The surface that our nanobody covered on its target, an antenna protein, ran from a pair of helices onto the neighboring loops, with hydrophobic side chains lying among acidic and polar ones. All structures and binding effects described here were computed, and none was measured.

The target's sequence was: MRKIEKQMCQAIQSNIDWKSANTSVHFDPESGVSIVRLHGNKIAEVSDNDMTIFDGGWQSVTTKSRLNALCDYFCISGEGVFQKDFTWYVRKFVGKINGQDVFKTEDFDNGYIFA

The nanobody began as: QVQLVESGGGLVQPGGSLRLSCVASGFSFLKNRSVYMGWFRQAPGKEREGLSRIDTGGSGSTSYSDSVKGRFTISRDNAKNTVYLQMNSLKPEDTAVYYCARLFKDSLDPDDVLYWGQGTQVTVSS

Predicted complex (target, then binder):
């Protein structure tokens, strides 16, 4: 687990503004939403009940790493973003069948919501 | 400010039971899509080890290390923002400081813990 990603999640958890190197968190107290930026570009909006994700204009390894750290901390285990054949997808939990966790794969689109 | 406060530790005879509690403040079990909490322990001269974890969210899923499976039970009360560890059939080797933890991800690795509690001593001795 990367130190910068731990600090990013701690800032969101604590409802504070934070910045380190290429990553920043801005907490909007009016809406209760934390905005995550990578290289100044929005990649996530994290609220109490949901998380909205964006690629920030660049589907880089670093962007995917930040988004998956957010999913690890705020979302259901196994949810996240992955790449197959140069295309980004989202893995989303949909329920249990016979005691087994079931996920679906969806196309990644800017504004995708984990709710 | 995030705080985790354990209670319920103490001295108990082998074969006995204890129930640990951990009250969380600075975040809510009810507000995120998932919140992963865990119990860890550290015996004298040993490394901190993961015992059990729970998703306090909708699933309530749990898992246990082999050393405590069948004897310890993790549970939660989301209305009280509290996680519990019921410890049965205690043995002298369960003597340790027990820690509540907010996990960074669904894992029993101490390196995946984001916030640690203060710890509570459990001593199992005749």
């Amino acid at each position: 687990m990367r130190k910068i990603e731990k600090q990013m999640c701690q800032a969101i958890q604590s409802n504070i503004d934070w910045k380190s190197a290429n990553t920043s968190v801005h907490f909007d107290p009016e809406s209760g939403v934390s905005i995550v930026r990578l290289h100044g570009n929005k990649i996530a909006e994290v609220s109490d009940n949901d998380m909205t994700i964006f690629d920030g204009g660049w589907q880089s390894v670093t962007t995917k790493s930040r988004l998956n750290a957010l999913c690890d901390y705020f979302c259901i285990s196994g949810e996240g973003v992955f790449q197959k054949d140069f295309t980004w997808y989202v893995r989303k939990f949909v329920g249990k069948i016979n005691g087994q966790d079931v996920f679906k794969t969806e196309d990644f689109d800017n504004g995708y919501i984990f709710a | 400010q995030v705080q985790l406060v354990e209670s319920g530790g103490g001295l108990v005879q082998p074969g006995g039971s204890l129930r640990l509690s951990c009250v969380a403040s600075g975040f809510s079990f009810l507000k995120n899509r998932s919140v992963y909490m865990g119990w860890f322990r550290q015996a004298p001269g040993k490394e901190r080890e993961g015992l059990s974890r729970i998703d306090t969210g909708g699933s309530g899923s749990t898992s246990y290390s082999d050393s405590v499976k069948g004897r310890f039970t993790i549970s939660r009360d989301n209305a009280k923002n509290t996680v519990y560890l019921q410890m049965n059939s205690l043995k002298p080797e369960d003597t340790a400081v027990y820690y509540c933890a907010r996990l960074f991800k669904d894992s029993l690795d101490p390196d995946d813990v984001l916030y640690w509690g203060q710890g509570t001593q459990v001593t199992v001795s005749s």

Numbering ran sequentially along each chain, without an antibody scheme. Each step altered the working design, meaning the best nanobody so far.

The first step changed arginine 33 to tyrosine in CDR1. The arginine lay against the target's Cys75, Ile76, Phe114 and Ala115 and formed a salt bridge with Glu79, close to the like charge of Lys92. Computed binding was essentially unchanged, and the arginine stayed. Tyrosine touched the target's Phe74, Cys75 and Ile76, perhaps trading the lost attraction for relief from repulsion.

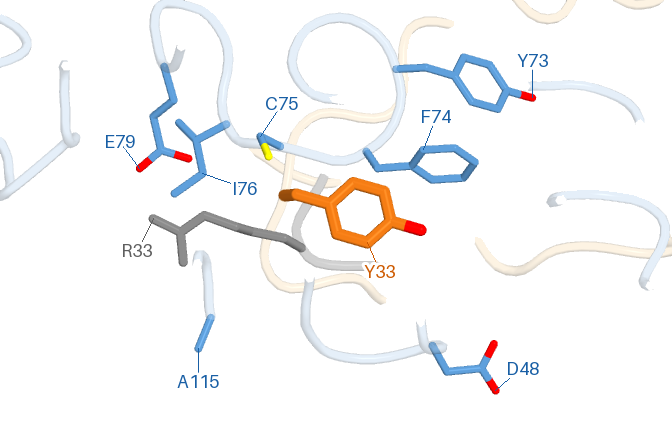
Arginine 33 (gray) to tyrosine (orange), with target residues including Phe74, Ile76 and Glu79 in blue. In every panel, a dashed line is a polar contact in that particular model; only those that persist from model to model count as bonds in the text.

Next came leucine 30 to lysine, leucine 103 to tyrosine and lysine 105 to glutamate. The leucines grazed the target's Asn49 and Tyr73, respectively, and the lysine rested against its Asp72. The variant ranked far lower, with no reliable binding pose. Glutamate may have repelled that aspartate, although its effect was not isolated.

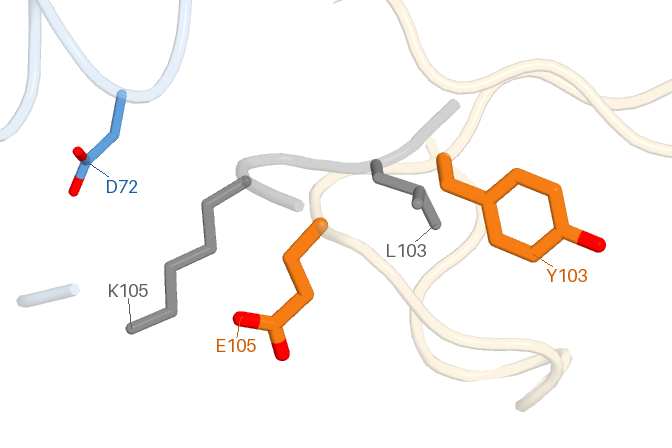
Lysine 105 to glutamate and leucine 103 to tyrosine, with target Asp72.

Phenylalanine 27 to asparagine was paired with tyrosine 36 to methionine. These CDR1 rings contacted the target's Gln13 and Ser77, respectively. The predicted effect was negative. Asparagine hydrogen-bonded to the Gln13 backbone, methionine hardly reached Ser77, and the nanobody's Lys31 lost its salt bridge to target Asp48, which may have contributed.

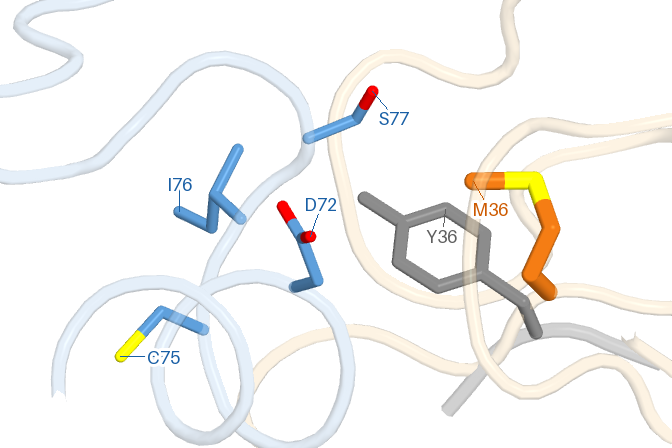
Tyrosine 36 to methionine, near target Ile76 and Ser77.

Another step combined glycine 26 to alanine, serine 34 to lysine and arginine 102 to tyrosine. On the target, the glycine skimmed Gln13, the serine touched Ile76 and shared a backbone hydrogen bond with Phe74, and the arginine hydrogen-bonded to Tyr73. Computed binding went down sharply, and no dependable pose emerged. Crowding by the lysine and loss of the arginine's bonds were both plausible causes.

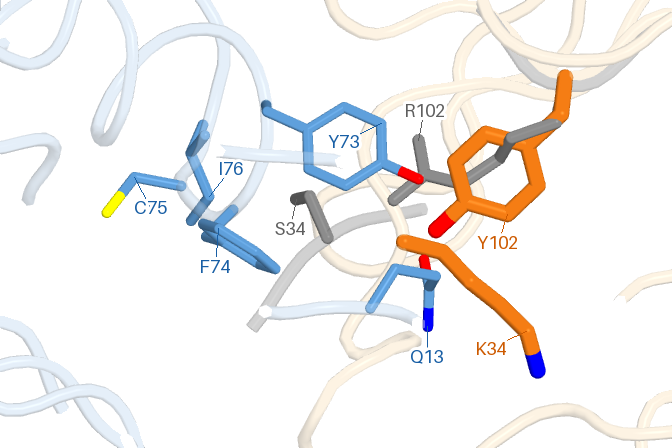
Serine 34 to lysine and arginine 102 to tyrosine, laid onto the earlier pose beside target Tyr73, Phe74 and Ile76.

Arginine 33 to leucine, serine 34 to methionine and lysine 105 to asparagine then altered the contacts with the target's Glu79, Ile76 and Asp72. Together they were expected to reduce affinity greatly. The nanobody could not be placed with confidence, leaving the cause unresolved.

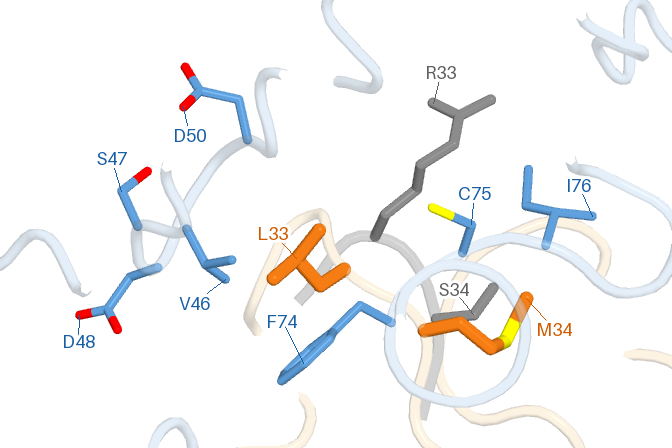
Arginine 33 to leucine and serine 34 to methionine, with target Asp48, Phe74 and Ile76.

Phenylalanine 29 to glycine came with aspartate 106 to serine. The phenylalanine had no stable target contact, whereas the aspartate, in CDR3, hydrogen-bonded to target Ser77. This pair ranked much lower. Serine did not keep that bond, and glycine may have loosened CDR1 by removing internal support.

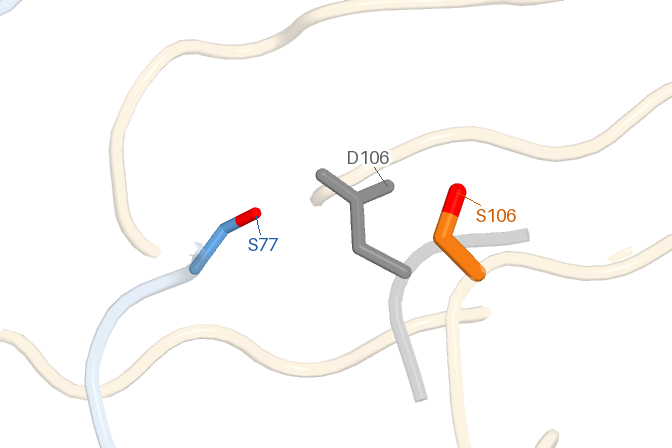
Aspartate 106 to serine, with target Ser77.

Serine 34 to glycine, on its own, removed the small side chain beside the target's Ile76. The predicted effect was strongly negative, with no trustworthy pose. Glycine probably gave up packing while making the loop more flexible.

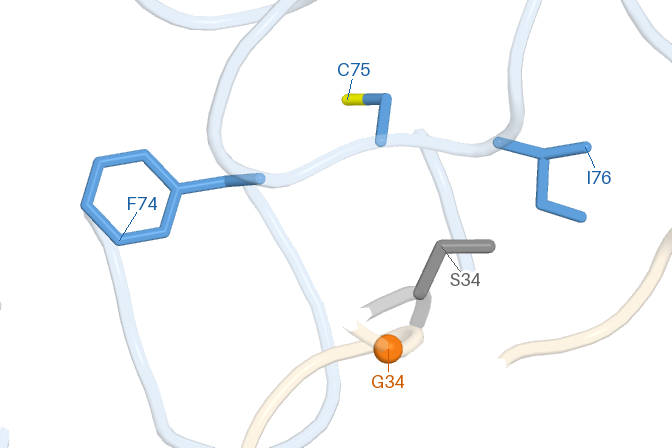
Serine 34 to glycine, with target Phe74, Cys75 and Ile76.

Then came serine 34 to leucine, arginine 102 to valine and phenylalanine 104 to histidine. The serine adjoined target Ile76, the arginine held target Tyr73, and the phenylalanine nestled among the target's Met1, Cys9, Ala69 and Tyr73. Computed binding fell steeply, and the pose was uncertain. Polar histidine may have suited that hydrophobic patch poorly, but any of the three could have been responsible.

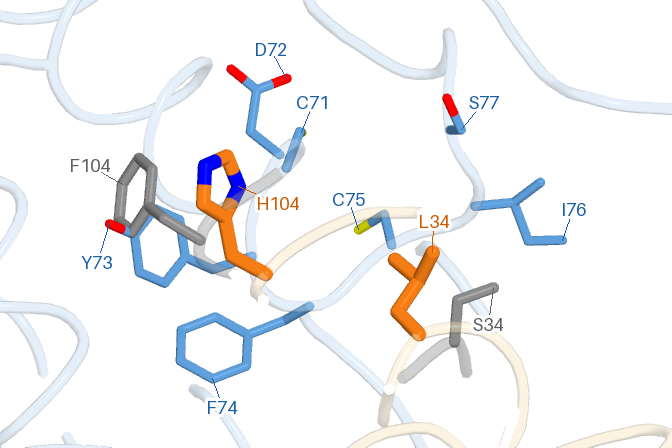
Phenylalanine 104 to histidine and serine 34 to leucine, with target Tyr73, Phe74 and Ile76.

Serine 34 to alanine and lysine 105 to arginine again changed the residues facing the target's Ile76 and Asp72. The pair was expected to enhance affinity, and both entered the working design. Alanine kept the Ile76 contact, while arginine added a salt bridge to Asp72. Either a methyl group on a hydrophobic surface or the new charge pairing could have explained the gain.

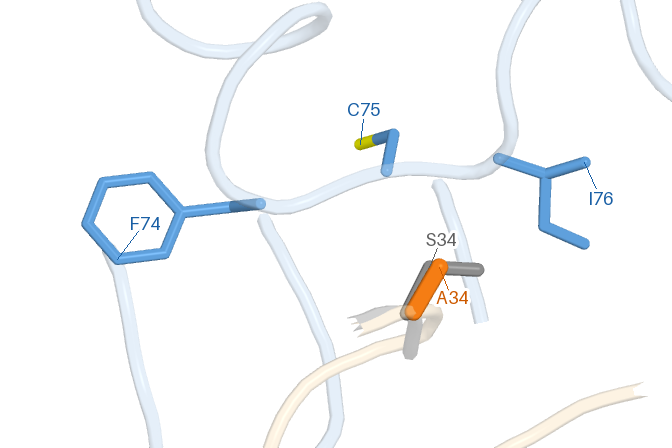
Serine 34 to alanine, with target Phe74, Cys75 and Ile76.

On this background, arginine 33 to tyrosine returned, with the arginine still reaching the target's Glu79, Phe114 and Ala115. This time the variant ranked far lower. Tyrosine met only target Phe74 and Cys75, and the nanobody's Ala34 lost contact with target Ile76, suggesting that the loop had shifted.

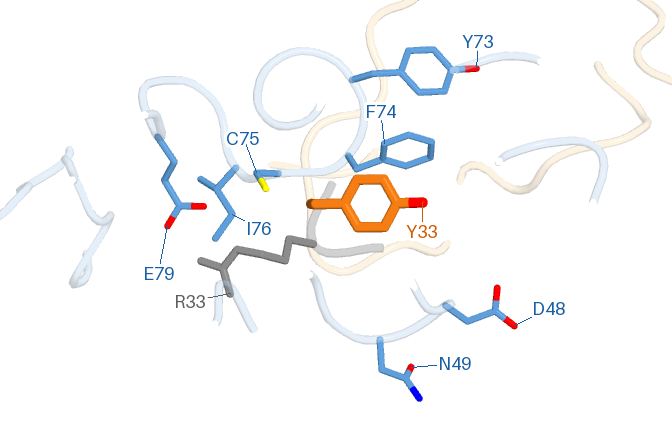
Arginine 33 to tyrosine, with target Phe74, Cys75, Ile76 and Glu79.

In CDR3, phenylalanine 104 to tryptophan accompanied tyrosine 115 to leucine. The phenylalanine occupied the patch around target Cys9 and Tyr73, and the tyrosine leaned on target Gln10. Computed binding dropped a long way, without a credible pose. Tryptophan may have been too bulky, or leucine too poor a replacement for a ring.

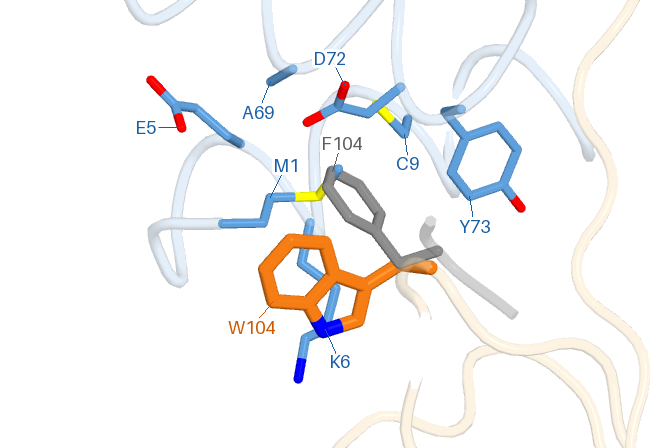
Phenylalanine 104 to tryptophan, among target Met1, Lys6, Cys9 and Tyr73.

The following step joined arginine 33 to tyrosine, glycine 58 to isoleucine and leucine 114 to alanine. The arginine paired with target Glu79, the CDR2 glycine had no lasting contact, and the leucine lay across target Lys6, Gln10 and Tyr73. The predicted effect was positive, and all three were carried forward.

Tyrosine now hydrogen-bonded to the target's Glu79 and Lys92, a pair well suited to a hydroxyl that can both donate and accept. Isoleucine covered the target's hydrophobic Ile76 and Phe93, and alanine made a backbone hydrogen bond to its Gln10. Since tyrosine alone had never helped, its companions may have supplied the gain or let the ring settle differently.

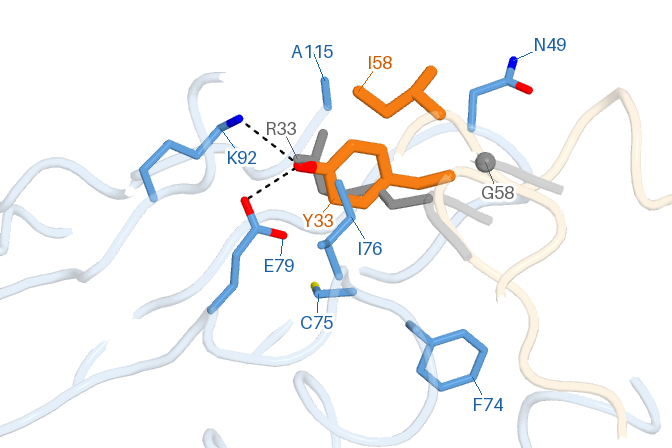
Arginine 33 to tyrosine and glycine 58 to isoleucine, with target Ile76, Glu79 and Lys92.

Alanine 34 to glycine then removed the methyl group touching the target's Cys75 and Ile76. This was expected to reduce affinity substantially. Glycine made no persistent contact, and the nanobody's Tyr33 lost its bonds to target Glu79 and Lys92, so the alanine probably helped position its neighbor.

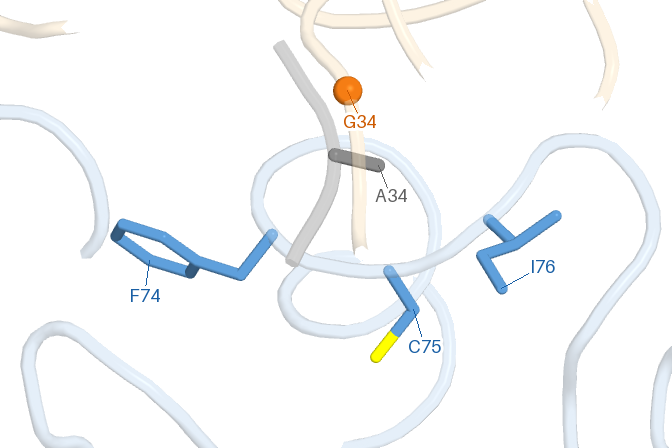
Alanine 34 to glycine, with target Phe74, Cys75 and Ile76.

Alanine 34 to glycine was also tried with leucine 30 to phenylalanine, at a position lacking steady target contact. The result ranked far below the working design. Phenylalanine merely brushed target Asp48, and the nanobody's Tyr33 lost the same bonds, again pointing to the glycine.

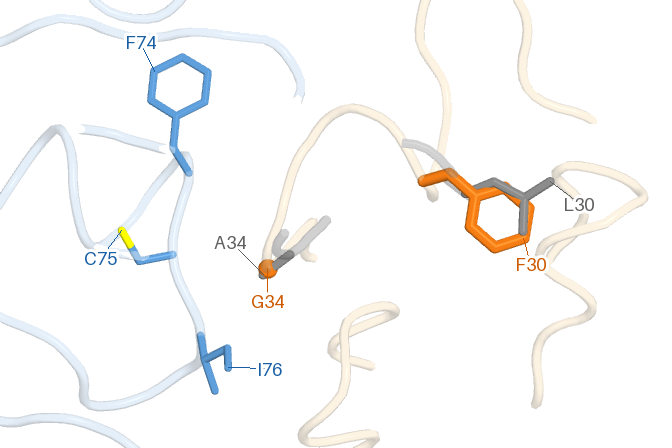
Alanine 34 to glycine and leucine 30 to phenylalanine, with target Phe74, Cys75 and Ile76.

Leucine 30 to phenylalanine and alanine 34 to glycine next appeared with aspartate 106 to glycine, replacing a hydrogen-bond partner of target Ser77. The predicted effect was heavily negative. None of the new residues held a contact, and the nanobody's Tyr33 slipped from target Ile76 and Glu79, consistent with a loosened CDR1.

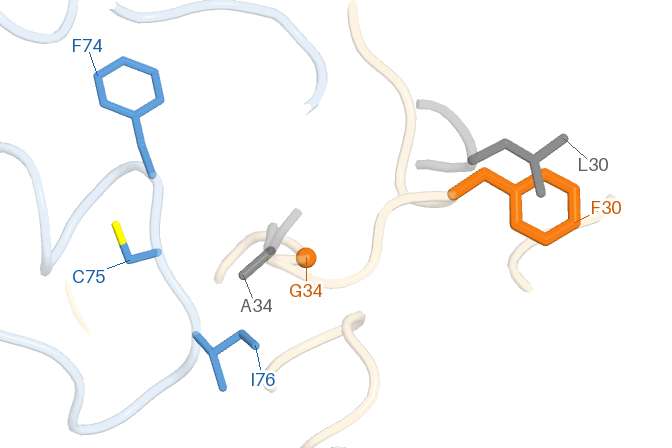
Alanine 34 to glycine and leucine 30 to phenylalanine in the triple variant, with target Cys75 and Ile76.

Tyrosine 36 to serine replaced a residue that rested on the target's Ile76 and Ser77 and hydrogen-bonded to the backbone of Cys75 and Ser77. Computed binding went up, and the substitution was kept. Serine had no consistent target contact, although the nanobody's Ala114 gained one with target Tyr73. The contacts did not readily explain the improvement.

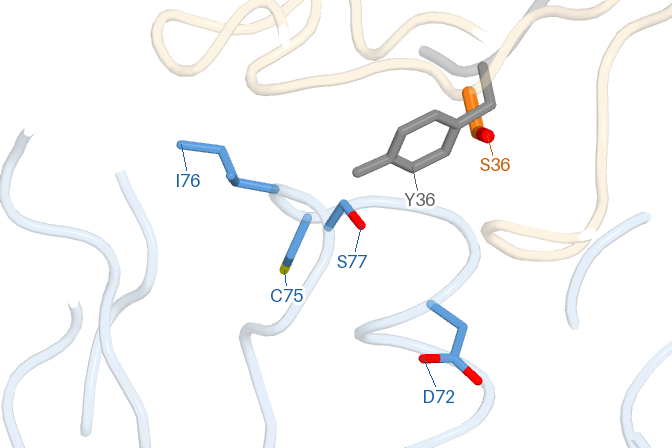
Tyrosine 36 to serine, with target Cys75, Ile76 and Ser77.

That gave the best design overall, which ranked far higher than the start and had a confidently predicted interface. Its new residues were Tyr33, Ala34, Ser36, Ile58, Arg105 and Ala114.

Its sequence was: QVQLVESGGGLVQPGGSLRLSCVASGFSFLKNYAVSMGWFRQAPGKEREGLSRIDTGISGSTSYSDSVKGRFTISRDNAKNTVYLQMNSLKPEDTAVYYCARLFRDSLDPDDVAYWGQGTQVTVSS

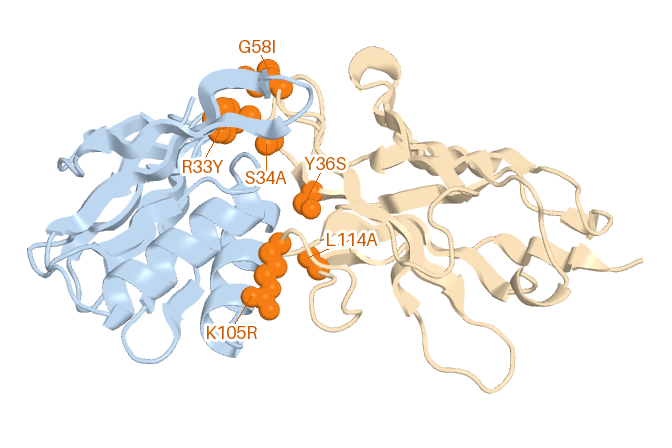
The final complex, with the target pale blue, the nanobody pale orange and the substituted side chains as orange spheres.

So what did this target want? The predictions favored covering its Ile76 loop and its Tyr73 helix together. At the loop, they favored a small side chain at nanobody position 34, with tyrosine at 33 and hydrophobic isoleucine at 58, a pairing that gained alongside alanine at 114. Serine outranked tyrosine at 36, and aspartate at 106 supplied a hydrogen bond to target Ser77. At the helix, the favored design kept its aromatic Phe104 and hydrogen-bonding Arg102 against target Tyr73, with a positive side chain at 105 facing target Asp72.

The clearest thing to avoid in the nanobody was glycine at 34. Bulky residues there, other rings at 104 and loss of the positive charge at 105 were also disfavored in the predictions, although each was tried only alongside other substitutions.